Q: What is the starting design, and how does it sit?

The target is peptidoglycan-associated lipoprotein from unclassified Deltaproteobacteria: MKKQSLLVVAVTCLALVSACSQQQKKPKTALKTIHFDYDKSNIKSDAAAILKDNATWMQNNSKKSVTIEGHCDERGSFEYNIALGDRRARSAESYLQNLGVSSSRLNTVSYGEEKPVATCHDESCWWQNRRDDFVAK

The binder is a nanobody: QVQLQESGGGLVQAGGSLRLSCAASAAGFIADFMGWYRQAPGKERAAAAAALTGGQTYAADSVKGRFTISRDNAKNTVYLQMNSLKPEDTAVYYCAAMNLDLGPPVYWGQGTQVTVSS

A: All structures and outcomes here are computed, so real binding may differ. Numbering is sequential along each chain, not by an antibody scheme.

The binder mainly covers a target helix. Its Asp32 (CDR1) forms salt bridges with target Arg87 and Arg90, while Phe33 and framework Tyr37 meet target Glu79. CDR2 spans the helix and a neighbouring strand, and CDR3 lies along target Glu79 to Arg87.

Q: Summarise the first trial, D32Y.

A: Greatly reduced binding is predicted. Binder Asp32 pairs with both arginines, which neutral, bulky tyrosine cannot do. The variant has no reliable pose, so its contacts are unknown.

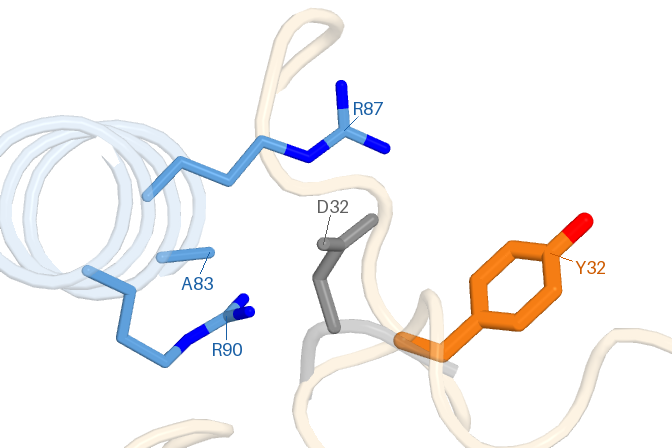
D32Y laid onto the earlier pose near target Ala83, Arg87 and Arg90, with the old side chain gray, the new orange and target residues blue. Each close-up shows one of several predicted models, with close polar atoms joined by dashes; some don't hold up in repeat predictions, and the text doesn't count them.

Q: After D32Q, how well does this binder bind?

A: Probably less well. Glutamine rests against target Ala83 instead of bridging the arginines, suggesting that charge matters. Binder Val106 gains contact with target Glu79, but Thr53 and Gly54 lose theirs with target Arg90 and Asp86.

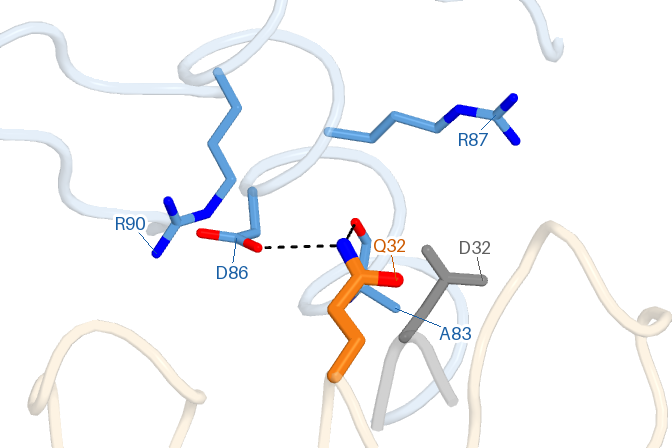
D32Q with target Ala83, Asp86, Arg87 and Arg90.

Q: Assess whether G54S damages binding.

A: It doesn't; predicted binding improves. Serine keeps this CDR2 position's backbone hydrogen bond to target Asp86, adds another through its hydroxyl and touches target Arg90. A small donor seems well suited beside the carboxylate. This becomes the incumbent, the best design so far and the base for further changes.

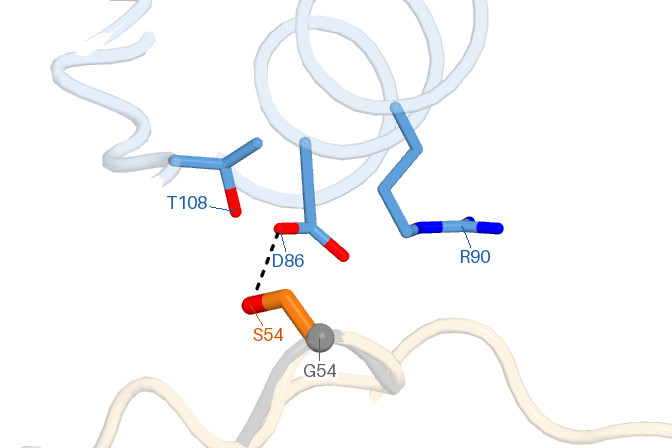
G54S with target Asp86, Arg90 and Thr108, the old binder laid onto the new pose.

Q: Does Q56S improve binding, or is it a liability?

A: It's a predicted liability. Binder Gln56 lies against target strand residues Val109 and Ser110, hydrogen bonding to the latter's backbone. Serine bonds to target Thr108's backbone instead and seems too short to keep the packing.

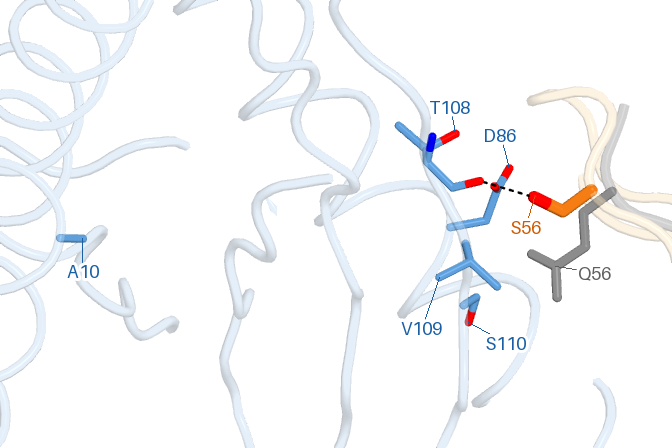
Q56S with target Ala10, Asp86, Thr108, Val109 and Ser110.

Q: Summarise what T57D does to binding.

A: Essentially unaltered binding is expected. Neither side chain at this CDR2 position makes lasting contact with the target, and the incumbent stays.

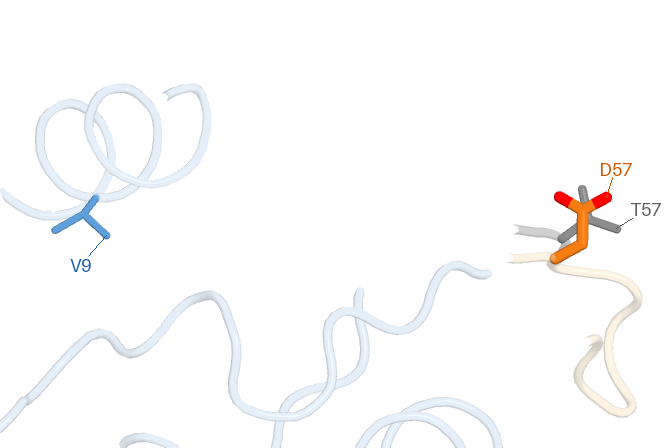
T57D with target Val9.

Q: After D32E, how well does it bind?

A: Probably less well than the incumbent. Glutamate keeps the salt bridge to target Arg87 but not Arg90. Binder Thr53 also leaves that arginine, and Ser54 loses its backbone hydrogen bond. Length apparently matters as well as charge.

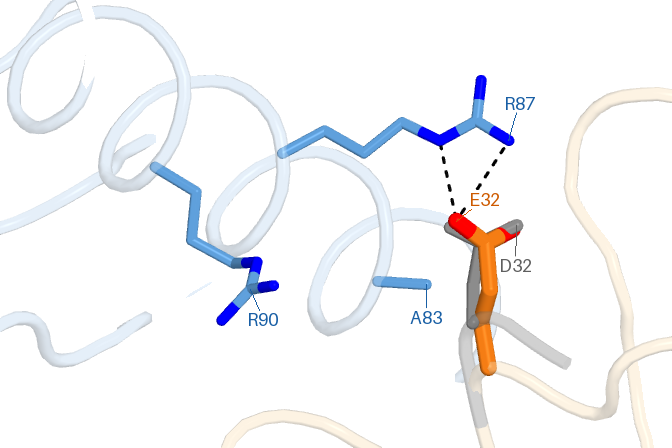
D32E with target Ala83, Arg87 and Arg90.

Q: Assess whether L52M harms binding.

A: It does; modelled binding suffers. Both side chains sit against target Ile82 and Asp86, so the contacts don't explain it. Branched leucine may fit more snugly than flexible methionine.

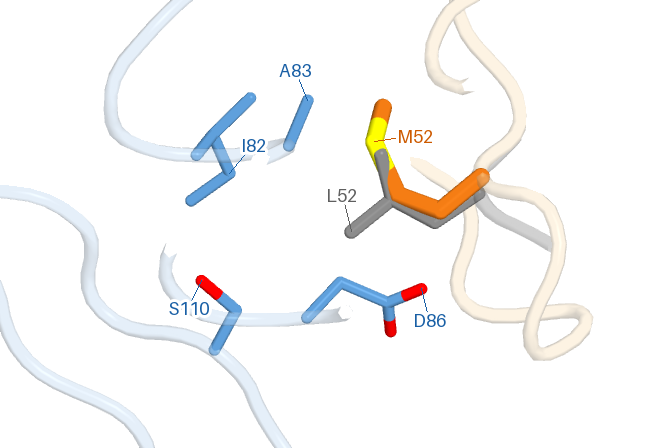
L52M with target Ile82, Ala83, Asp86 and Ser110.

Q: Is T53S an improvement or a liability?

A: A liability, by prediction. Binder Thr53 leans on target Arg90, whereas serine, a methyl group smaller, only grazes it and Asp86. Binder Asp32's bridge to Arg90 and Ser54's backbone hydrogen bond also go, so bulk here may steady the neighbours.

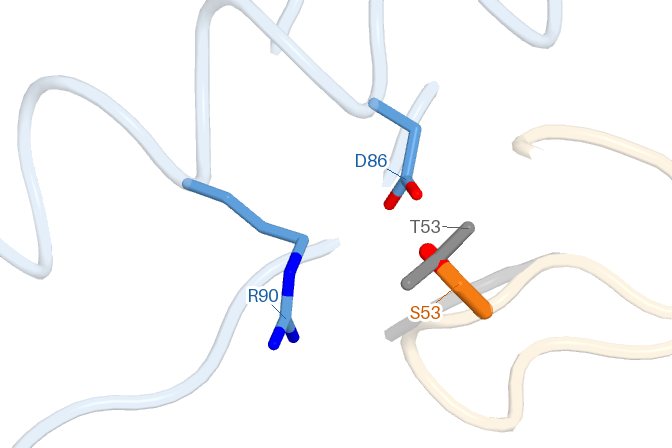
T53S with target Asp86 and Arg90.

Q: Summarise the consequence of T53D.

A: Reduced binding is predicted. Aspartate might seem a partner for target Arg90, yet it merely brushes that residue and Asp86, whose like charge may repel it. Threonine's packing is lost, along with binder Asp32's bridge to Arg90.

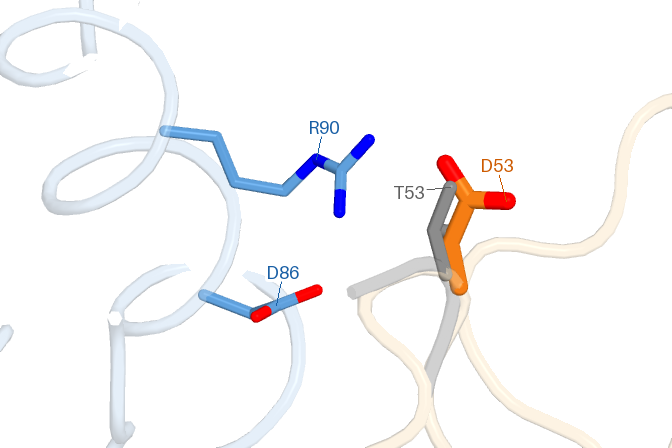
T53D with target Asp86 and Arg90.

Q: How well does the binder do after A50I?

A: Probably about as well as before. Binder Ala50 in CDR2 has no persistent target contact, and isoleucine only skims target Phe78, apparently too lightly to matter. The change is not kept.

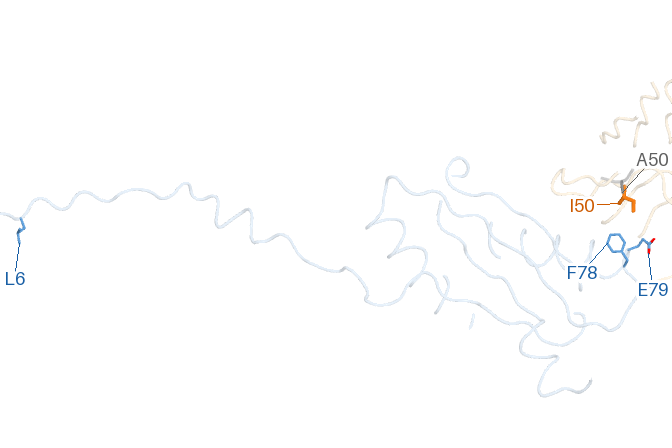
A50I with target Leu6, Phe78 and Glu79.

Q: Assess whether D101Q damages binding.

A: It does; predicted binding suffers. Binder Asp101 in CDR3 forms a salt bridge with target Arg87, which neutral glutamine hardly reaches. The missing charge is the likely cause, though binder Ser54 also loses touch with target Arg90.

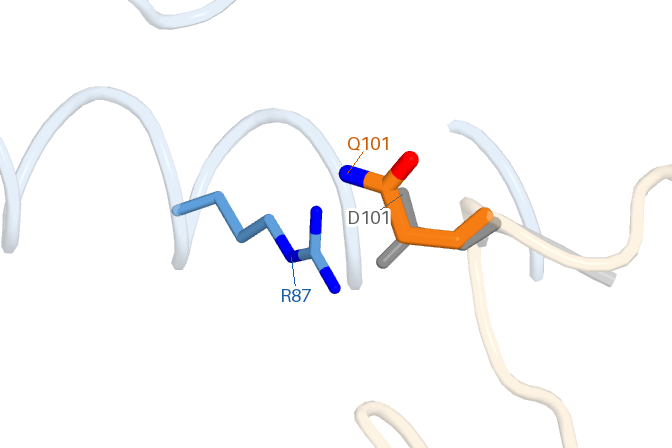
D101Q with target Arg87.

Q: Does T53L help, or is it a liability?

A: It improves predicted binding and joins G54S in the incumbent. Leucine meets target Arg90 just as threonine does, so no new partner explains the gain. Given the serine and aspartate results, nonpolar bulk along the arginine's hydrocarbon stem plausibly helps.

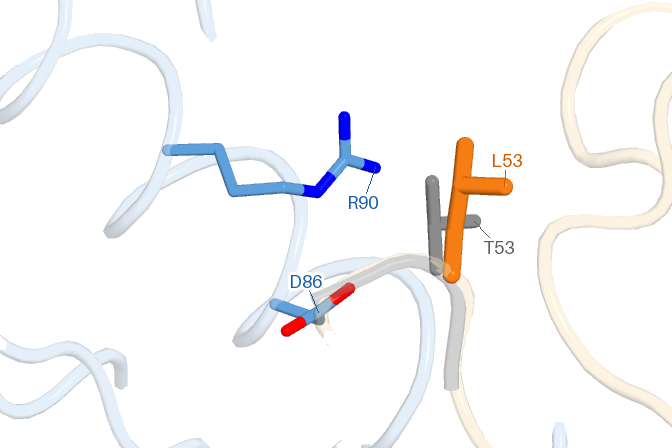
T53L with target Asp86 and Arg90.

Q: Summarise the effect of L100Y.

A: Sharply reduced binding is expected. Binder Leu100 in CDR3 nestles among target Tyr80, Ala83, Leu84 and Arg87. Tyrosine yields no dependable pose, perhaps because its ring is too large for that spot.

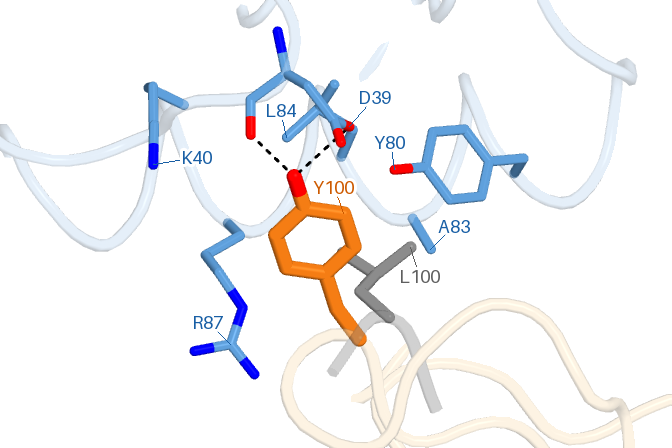
L100Y with target Asp39, Lys40, Tyr80, Ala83, Leu84 and Arg87.

Q: After L100M, how well does it bind?

A: Probably less well. Methionine touches the same target residues as leucine, leaving the decline unexplained by contacts. Shape may count alongside hydrophobicity.

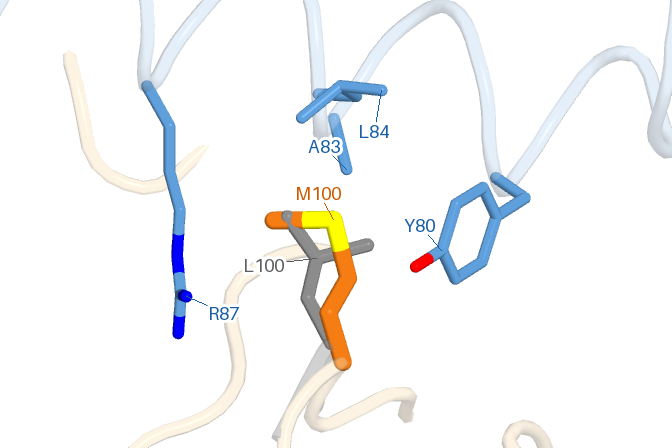
L100M with target Tyr80, Ala83, Leu84 and Arg87.

Q: Assess whether Y58L harms binding.

A: It doesn't; modelled binding improves, and the incumbent takes the change. Binder Tyr58 in CDR2, initially against target Phe78, by now touches Ile82 and hydrogen bonds to Ser110's backbone. Leucine gives up that bond but contacts both Phe78 and Ile82, suggesting that hydrophobic fit is worth more here.

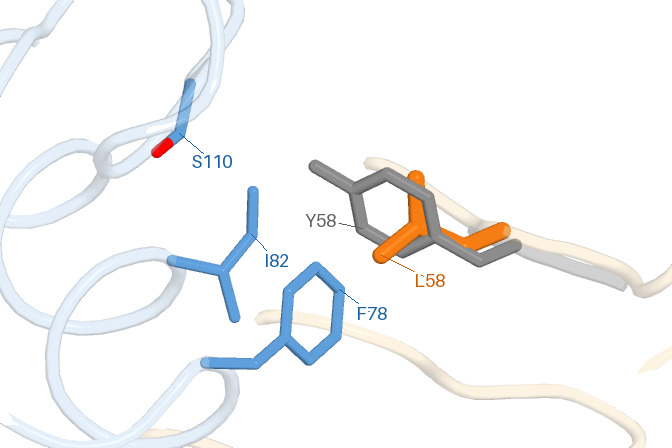
Y58L with target Phe78, Ile82 and Ser110.

Q: Is S54I a gain or a liability?

A: A large predicted liability. Isoleucine still touches target Arg90 but loses both of serine's hydrogen bonds to Asp86. It has no hydroxyl, and its branched bulk may push the binder's backbone away.

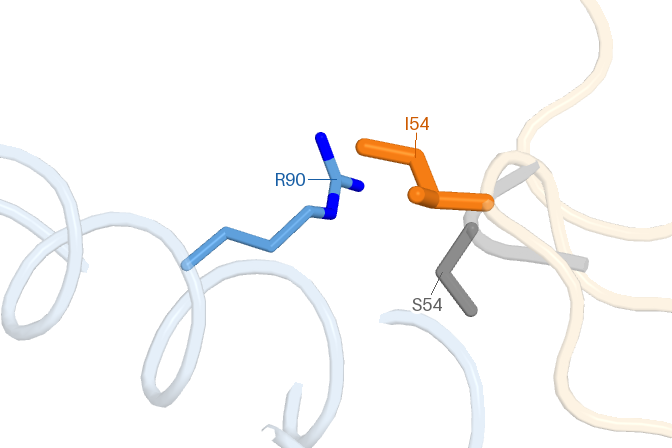
S54I with target Arg90, the old binder laid onto the new pose.

Q: Summarise what follows from L100Q.

A: Much weaker binding is predicted. Glutamine retains leucine's neighbours and even adds a hydrogen bond to target Tyr80's backbone. That probably cannot repay the cost of burying a polar amide in a largely hydrophobic patch.

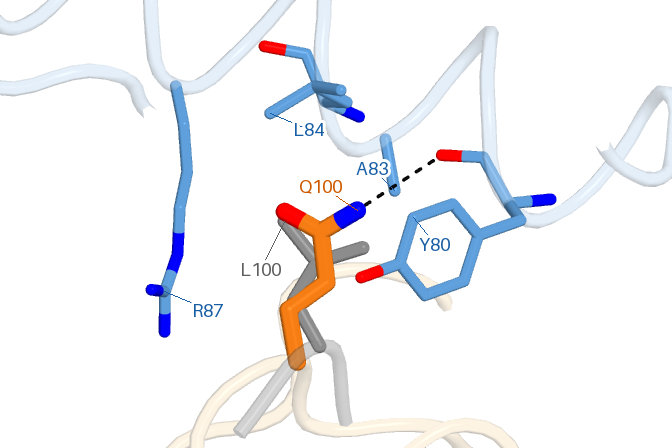
L100Q with target Tyr80, Ala83, Leu84 and Arg87.

Q: Which design is best overall?

A: T53L/G54S/Y58L, with all its changes in CDR2. It has a confidently modelled interface and is predicted to bind far better than the start.

Its sequence is: QVQLQESGGGLVQAGGSLRLSCAASAAGFIADFMGWYRQAPGKERAAAAAALLSGQTLAADSVKGRFTISRDNAKNTVYLQMNSLKPEDTAVYYCAAMNLDLGPPVYWGQGTQVTVSS

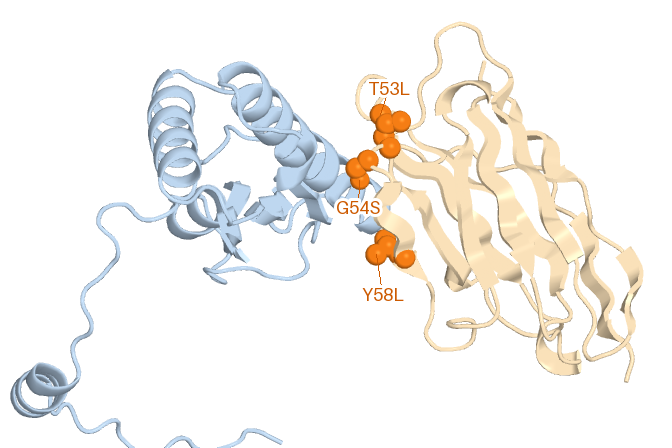
The final complex, with the target pale blue, the binder pale orange and side chains that differ from the start as orange spheres.

Q: What does this target want from a binder?

A: The predictions favor acidic partners for its arginines: binder Asp32 for Arg87 and Arg90, and Asp101 for Arg87. They favor leucine at binder position 100 for the patch around target Tyr80 and Leu84, at 52 and 58 around target Ile82, and at 53 against target Arg90. Binder position 54 suits a small hydrogen bond donor for target Asp86, and 56 suits glutamine's reach to the strand. Binder Phe33, Tyr37 and Met98 cover target Glu79 but go untested, while the changes tried at 50 and 57 make little difference.

The predictions argue against neutralising either aspartate, lengthening Asp32, shrinking Gln56, or placing serine or aspartate at 53. They also disfavor methionine at 52 or 100 and, most strongly, tyrosine at 32, isoleucine at 54, and tyrosine or glutamine at 100.